# An antibody Fv against a bacterial DUF3630 family protein

The antibody Fv described here covers a stretch of β-strands and adjoining loops on a bacterial DUF3630 family protein. This surface mixes aromatic side chains with acidic and basic ones.

Target sequence: MNIYQVRLDKEAVSLAIRGDIDVDRFDDFAEPLAVALDCRVLERQWGADRHQWLLDFEGCRLWLNFEFYGDVAWLASDREEDLEVLEFLASLLKPLIREEQP

Starting design: VH: EVQLVESGGGLVQPGGSLRLSCAASGFTFSEYGYNWVRQAPGKGLEWVGEIHLILGFVTTHYAESVKGRFTISRDDSKNSLYLQMNSLKTEDTAVYYCARDPYRFSGSRLTSVGEAPWGQGTTVTVSS VL: DIVMTQTPLSLSVTPGQPASISCKSSQSLESKGMAIRLNWVLQKPGQSPQRLIYEASKRASGVPDRFSGSGSGTDFTLKISRVEAEDVGVYYCMQSKKPKTFGQGTKLEIK

In silico complex, binder last:
Amino acid sequence: MNIYQVRLDKEAVSLAIRGDIDVDRFDDFAEPLAVALDCRVLERQWGADRHQWLLDFEGCRLWLNFEFYGDVAWLASDREEDLEVLEFLASLLKPLIREEQP
Amino acid sequence: EVQLVESGGGLVQPGGSLRLSCAASGFTFSEYGYNWVRQAPGKGLEWVGEIHLILGFVTTHYAESVKGRFTISRDDSKNSLYLQMNSLKTEDTAVYYCARDPYRFSGSRLTSVGEAPWGQGTTVTVSS
Amino acid sequence: DIVMTQTPLSLSVTPGQPASISCKSSQSLESKGMAIRLNWVLQKPGQSPQRLIYEASKRASGVPDRFSGSGSGTDFTLKISRVEAEDVGVYYCMQSKKPKTFGQGTKLEIK
């Protein structure tokens, strides 16, 4: 799992993650990500246009989304109160950010 | 009206550089990804590379034949797509098309659209 | 890279008759529960390319229903149930995974 950038979007209540993501092997990205975030994976859903995984962080339910389009996944919640959880999770990912070649 | 218009083609010597532009109009530029596709004289279509803007991140991918030599960029404030071509070879001689992806990314959702416009093409000739 | 191989490379058809074009990929285009990213593109003489089929079997807007796509795994087919004069051109299959790749093209002519 290689992560190059993270960005918290407070209005959307989402954490965007740019990395090496293969839609056909999404597990190779998402499973290590869930471990790094100390999340349990509750559901793994696949649709025509996206992966959606339901993650649980200490009772907080978050959706990990990835569309086959681009190299960006995002972790989202419908509840504004979960923003502080996303801020904490962002802090867990920052030490993992790698330099993407020159 | 939805349009893509390429420009910047011309004659260049092997080892030279050239920058192509693609001007877009009639749609919200930032909601889409774009491709460069080329066609050598008398040959088929060859994908050159792509560029996406997803949740504030710009991502690019390239065909193996152009990696390290070509760079795709976008300037969303100018509704423009660019192809910087360096270390040009004679086999880079082609008509170059820009093409919009058939997907719109807006509101954290990807939706399929029925239109995937292409420009008219601009000709690049790499010759001594 | 995923290599796309088309057969035949040239096809001459009497108007009103069916036509069929095969496209094979060097790797499976299947994704678990995801749409199959296989496209068909037509380039008419002197024109820019245009999309005919996306996701293996879905017609793009404005494409006549005499065009149909099918297939799975590594084997895909474009069919034209009744060829018309306006169908002349070069047909390409293209997989839209990373990196995207085109087949060699199939030239359709009217006999």

All structures and binding outcomes are computational predictions, and none has been measured. Numbering runs sequentially along each chain. Binder residues are marked heavy or light, and unmarked residues belong to the target. Each variant is made from, and compared with, the working design, the best so far.

## Heavy CDR3 and the surface around Tyr69

Heavy D101E lengthens an aspartate that hydrogen-bonds to Tyr69 and rests against it. Predicted binding is essentially unchanged, and the aspartate stays. The glutamate finds no stable contact, and heavy Gly33 and heavy Ile54 also lose Tyr69, suggesting that these interactions contribute little.

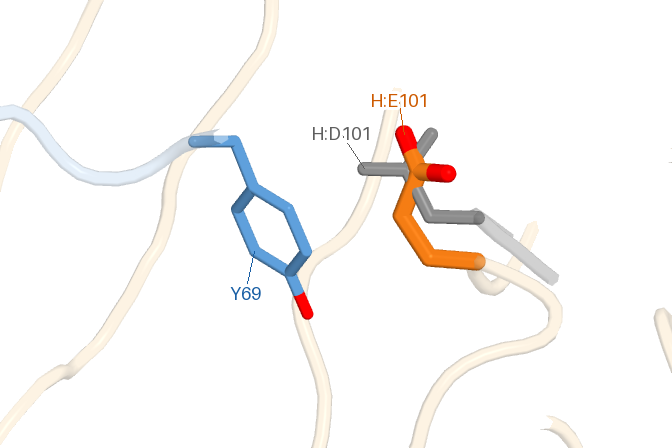
Heavy D101E beside Tyr69, with the old side chain gray, the new one orange and the target blue. In every panel, a dashed line is a polar contact in that particular model; the text follows the consensus of the predictions, so the two can differ.

Heavy R109G and heavy L110P replace, respectively, an arginine near the like-charged Arg50 and a leucine lying against Glu67, Phe68 and Tyr69, its backbone hydrogen-bonded to Glu67. The calculation strongly disfavors the pair. No reliable pose emerges, so contacts cannot explain why, although proline may distort the loop.

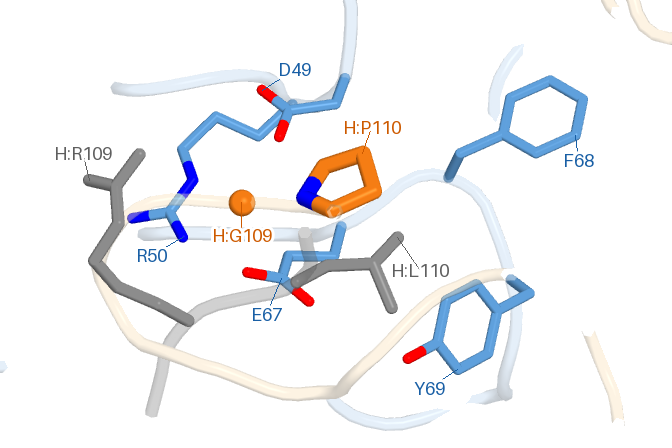
Heavy R109G and heavy L110P near Arg50, Glu67, Phe68 and Tyr69.

Heavy L110N alone exchanges that leucine on Glu67, Phe68 and Tyr69 for a polar residue. Predicted binding is improved, and this becomes the working design. The asparagine only grazes Arg50, but the pose shifts: heavy Ile54 leaves Tyr69 for Trp74, heavy Leu55 reaches Asp9, and heavy Tyr103 meets Asp49. The benefit probably comes from this repositioning.

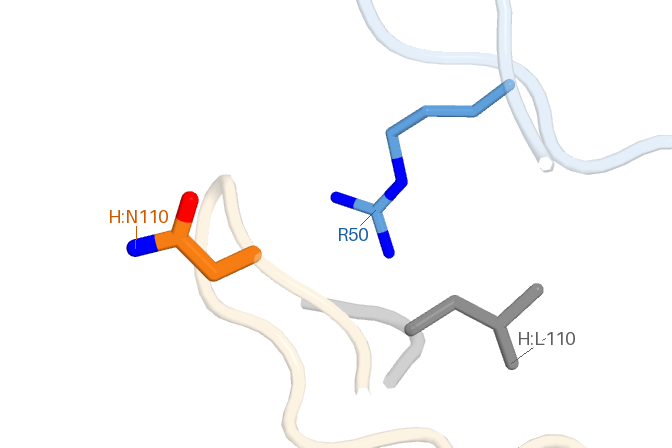
Heavy L110N near Arg50, with the old binder laid onto the new pose.

## Heavy CDR3 beside Arg50

Heavy G107I and heavy R109G alter a glycine that skims Trp74 and an arginine that now touches Trp63 and hydrogen-bonds through its backbone to Gln52. The variant is predicted to bind better, and both substitutions are carried forward. The isoleucine contacts Ala12 and makes backbone hydrogen bonds to Arg50 and Trp74, while the new glycine's backbone bonds to Arg50. Added nonpolar contact and reduced charge repulsion could both help, but their shares are not separated here.

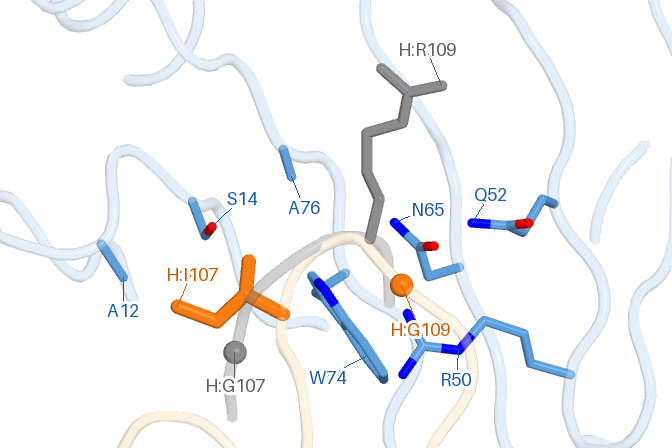
Heavy G107I and heavy R109G with Ala12, Arg50, Gln52 and Trp74.

Heavy G109R and heavy N110L restore the starting residues where glycine bonds to Arg50 and asparagine brushes Gly47 through Arg50 and Gln52. Predicted binding is weaker, so neither is kept. The arginine preserves the backbone bond, and the leucine lies against Gly47, Arg50 and Gln52. A positive charge and a hydrophobic group may be poor neighbors for Arg50.

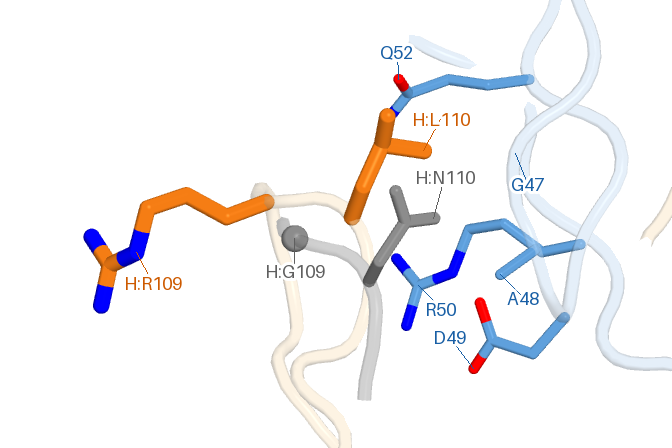
Heavy G109R and heavy N110L beside Gly47, Arg50 and Gln52.

## Heavy CDR2 and neighboring loops

Heavy H52V removes a histidine that leans on Tyr69. The calculation shows no clear preference, and histidine remains. Valine has no lasting target contact, so the histidine's packing appears dispensable.

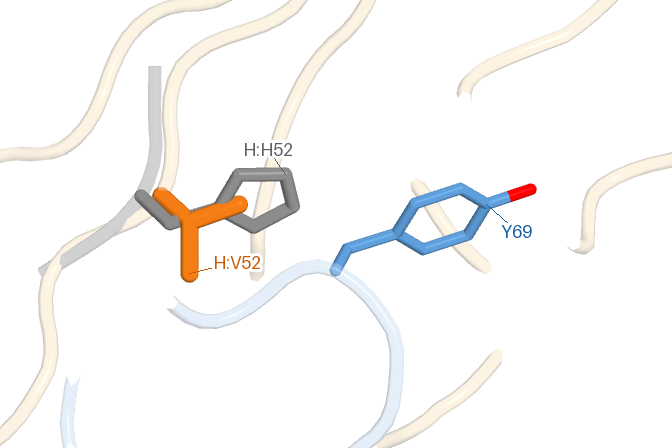
Heavy H52V next to Tyr69.

Heavy S108I replaces a serine whose backbone bonds to Gln52, while light E30R reverses a charge at the fringe of Asp24. Predicted binding is about the same, and the working design stands. The isoleucine reaches Ala76, Ser77 and Asp78, and the arginine remains peripheral. Extra contact seems to bring no benefit here, unless the substitutions offset each other.

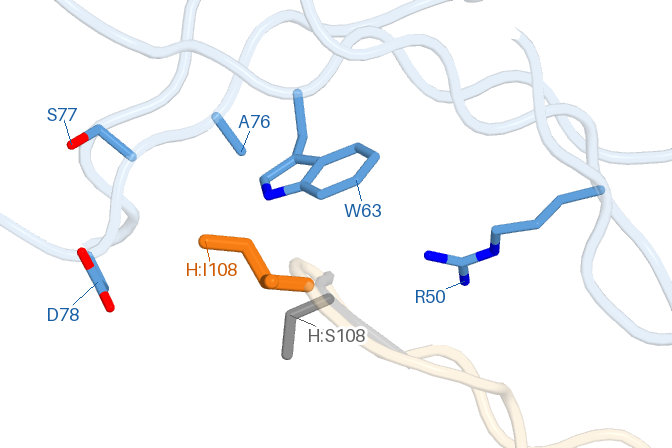
Heavy S108I with Ala76, Ser77 and Asp78.

Heavy L55R changes a leucine that sits on Asp9, Ser14, Ala16 and Trp74, with a backbone bond to Arg7. It comes with heavy F105Y, at a phenylalanine touching Glu67 and Trp74. The pair is computed to be unfavorable and is set aside. The arginine contacts Ala16, Val72 and Trp74, the tyrosine moves to Tyr69, and heavy Ile107 loses its bond to Trp74. A poorer fit around Trp74 is plausible, though either substitution could be responsible.

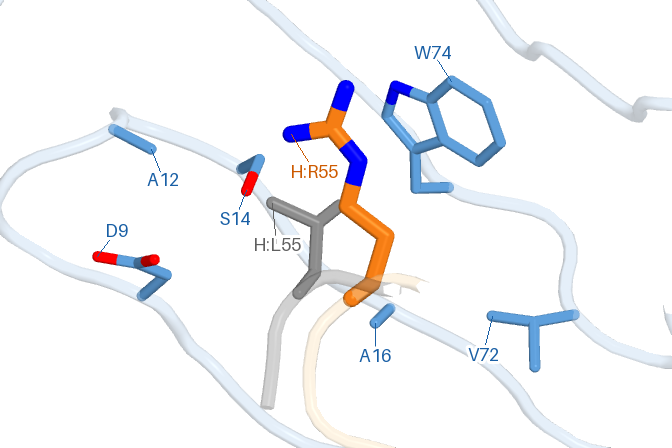
Heavy L55R among Asp9, Ser14, Ala16, Val72 and Trp74.

## The light chain and the target loops

Heavy T111S trims a threonine that touches and hydrogen-bonds to Asp49, and light S96D replaces a serine with no consistent target contact. Predicted binding is stronger, and both enter the working design. Heavy Ser111 keeps the bonds to Asp49 and adds others to Arg50 and Glu67. Light Asp96 rests against Tyr69 and hydrogen-bonds to it, while heavy Asn110 settles onto Gly47 and Ala48, bonding to the latter's backbone. This richer polar network probably explains the pair's joint advantage.

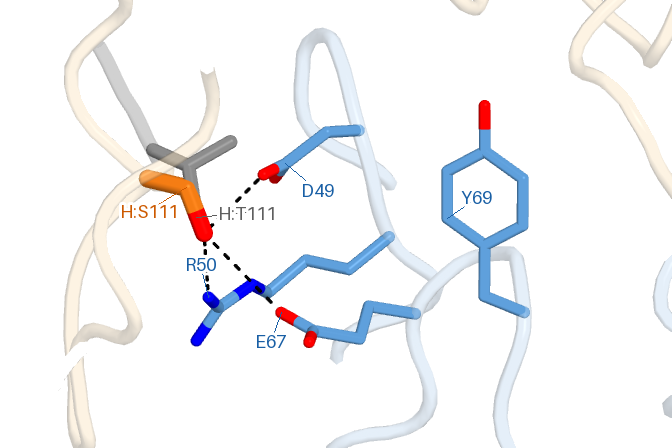
Heavy T111S with Asp49, Arg50, Glu67 and Tyr69.

Heavy S106G and light G33M change a serine whose backbone bonds to Arg50 and a glycine in glancing contact with Trp46. This variant is predicted to bind far worse and is dropped. The Arg50 bond survives and methionine reaches Asp27 and His51, but heavy Ser108 loses Gln52, heavy Asn110 loses Gly47, and heavy Phe57 loses Val6. Added bulk, a looser heavy loop, or both may unsettle the interface.

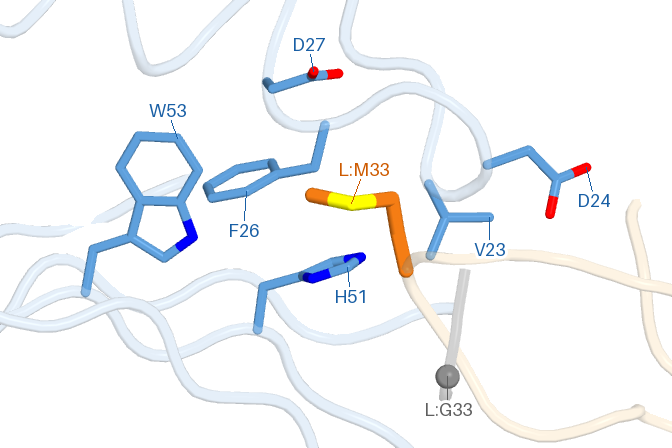
Light G33M near Asp27 and His51, with the old binder laid onto the new pose.

Light K98W replaces a lysine that began in a salt bridge with Asp71 but now only brushes Tyr69. Predicted binding holds level, and lysine is retained. Tryptophan makes no persistent contact, suggesting that this position now matters little.

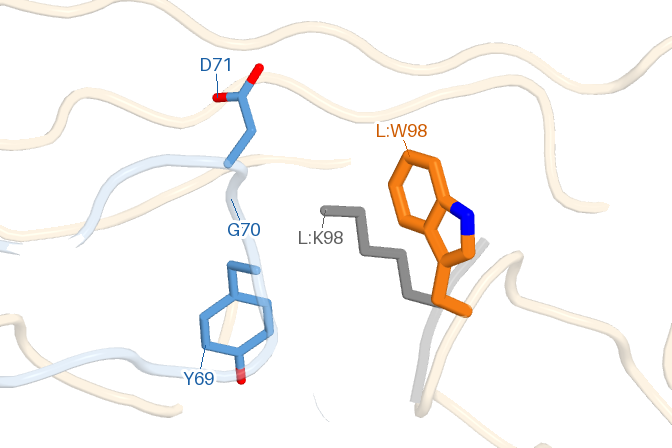
Light K98W near Tyr69, Gly70 and Asp71.

## The patches around Trp74 and Phe68

Heavy L55Y puts an aromatic ring where leucine meets Asp9, Ser14, Ala16 and Trp74. Predicted binding is greatly reduced, so leucine stays. Tyrosine keeps those partners and adds Ala12, leaving the result unexplained by contacts. Together with the earlier arginine variant, it hints that larger, more polar side chains fit poorly.

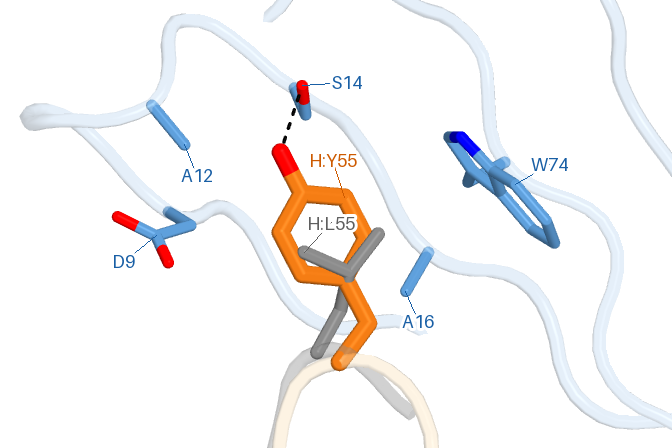
Heavy L55Y with Asp9, Ala12, Ser14, Ala16 and Trp74.

Light M34E introduces a charge where methionine nestles among Val23, Trp46, Ala48, Arg50, His51 and Phe68. The substitution is computed to be highly unfavorable and is not kept. Glutamate retains only Trp46 and Phe68 and lies near Asp24, while light Ser31 and light Arg37 lose Phe68. Repulsion from Asp24 and the cost of burying a carboxylate are likely causes.

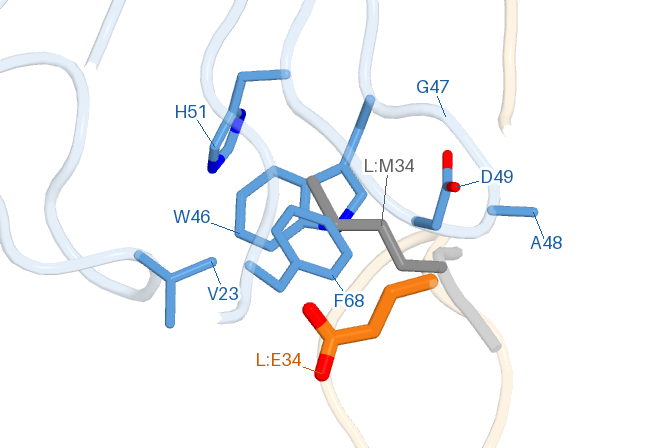
Light M34E among Val23, Trp46, Ala48, His51 and Phe68.

Heavy I107G removes the isoleucine that touches Ala12 and bonds to Trp74, and heavy N110L removes the asparagine on Gly47 and Ala48. Predicted binding is much weaker, and neither is adopted. Glycine has no stable partner, and leucine returns to Glu67, Phe68 and Tyr69. Heavy Ile54 loses Trp74 and heavy Leu55 loses Asp9, suggesting a slide back toward the starting arrangement.

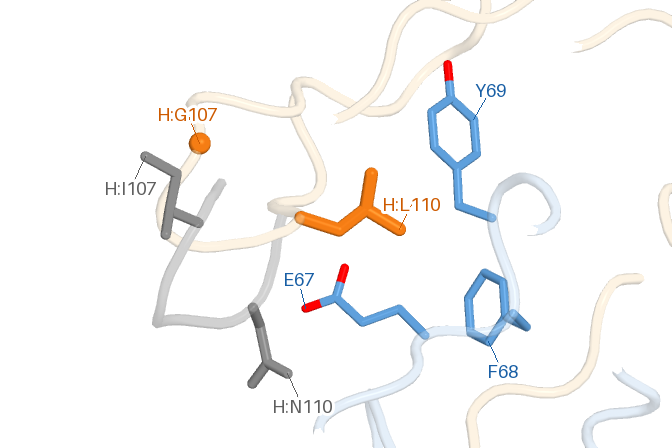
Heavy I107G and heavy N110L with Glu67, Phe68 and Tyr69, the old binder laid onto the new pose.

Light M34L changes the methionine lodged among Val23, Trp46, Phe68 and their neighbors, while light R37H shortens an arginine that touches Phe68 and hydrogen-bonds to Tyr69. The calculation disfavors the variant, and it is set aside. Leucine touches only Arg50, and histidine keeps Phe68 without the Tyr69 bond. Lost reach at either position could account for the result.

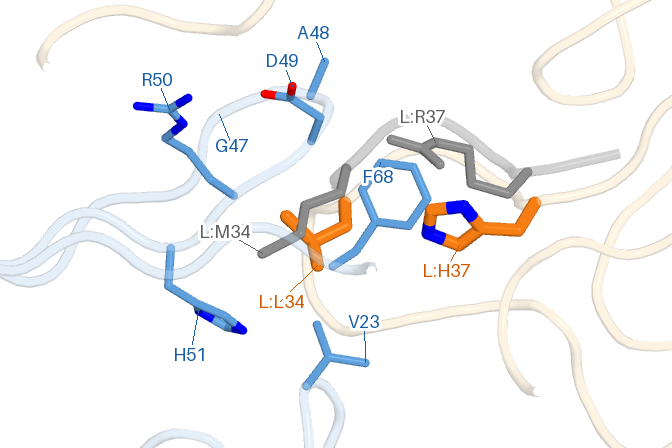
Light M34L and light R37H near Val23, Arg50, His51 and Phe68.

## The whole interface

The best design carries heavy G107I, R109G, L110N and T111S with light S96D. It is predicted to bind far better than the start, and its interface is modelled with confidence.

Final design: VH: EVQLVESGGGLVQPGGSLRLSCAASGFTFSEYGYNWVRQAPGKGLEWVGEIHLILGFVTTHYAESVKGRFTISRDDSKNSLYLQMNSLKTEDTAVYYCARDPYRFSISGNSSVGEAPWGQGTTVTVSS VL: DIVMTQTPLSLSVTPGQPASISCKSSQSLESKGMAIRLNWVLQKPGQSPQRLIYEASKRASGVPDRFSGSGSGTDFTLKISRVEAEDVGVYYCMQDKKPKTFGQGTKLEIK

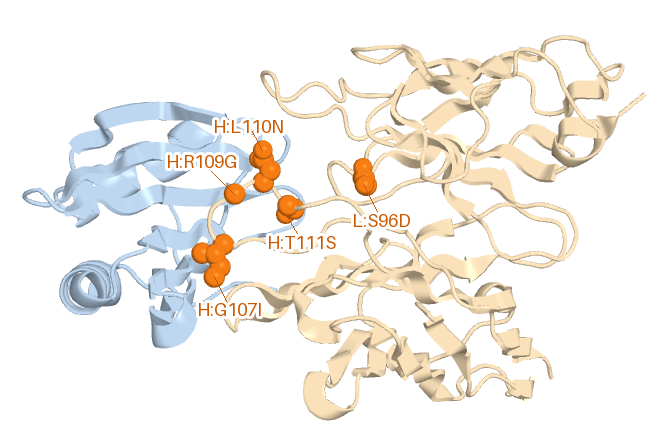
The final complex, with the target pale blue, the binder pale orange and side chains that differ from the start as orange spheres.

On the target's strands, the predictions favor hydrophobic cover around Ala16, Val72 and Trp74, supplied by heavy Ile54, Leu55, Phe57 and Phe105, with heavy Ile107 reaching nearby Ala12. Along Gly47 through Arg50, they favor small or neutral polar residues that form hydrogen bonds, as heavy Gly109, Asn110 and Ser111 do. The preferred light chain places the flexible, nonpolar light Met34 against Trp46 and Phe68, offers Tyr69 hydrogen bonds from light Arg37 and Asp96, and pairs light Lys97 with the target's Asp24.

The calculations argue most directly against tyrosine at heavy 55, leucine at heavy 110 and glutamate at light 34. Proline at heavy 110, arginine at heavy 55 or 109, bulk at light 33 and shorter side chains at light 34 and 37 also merit caution, though that evidence comes from paired substitutions.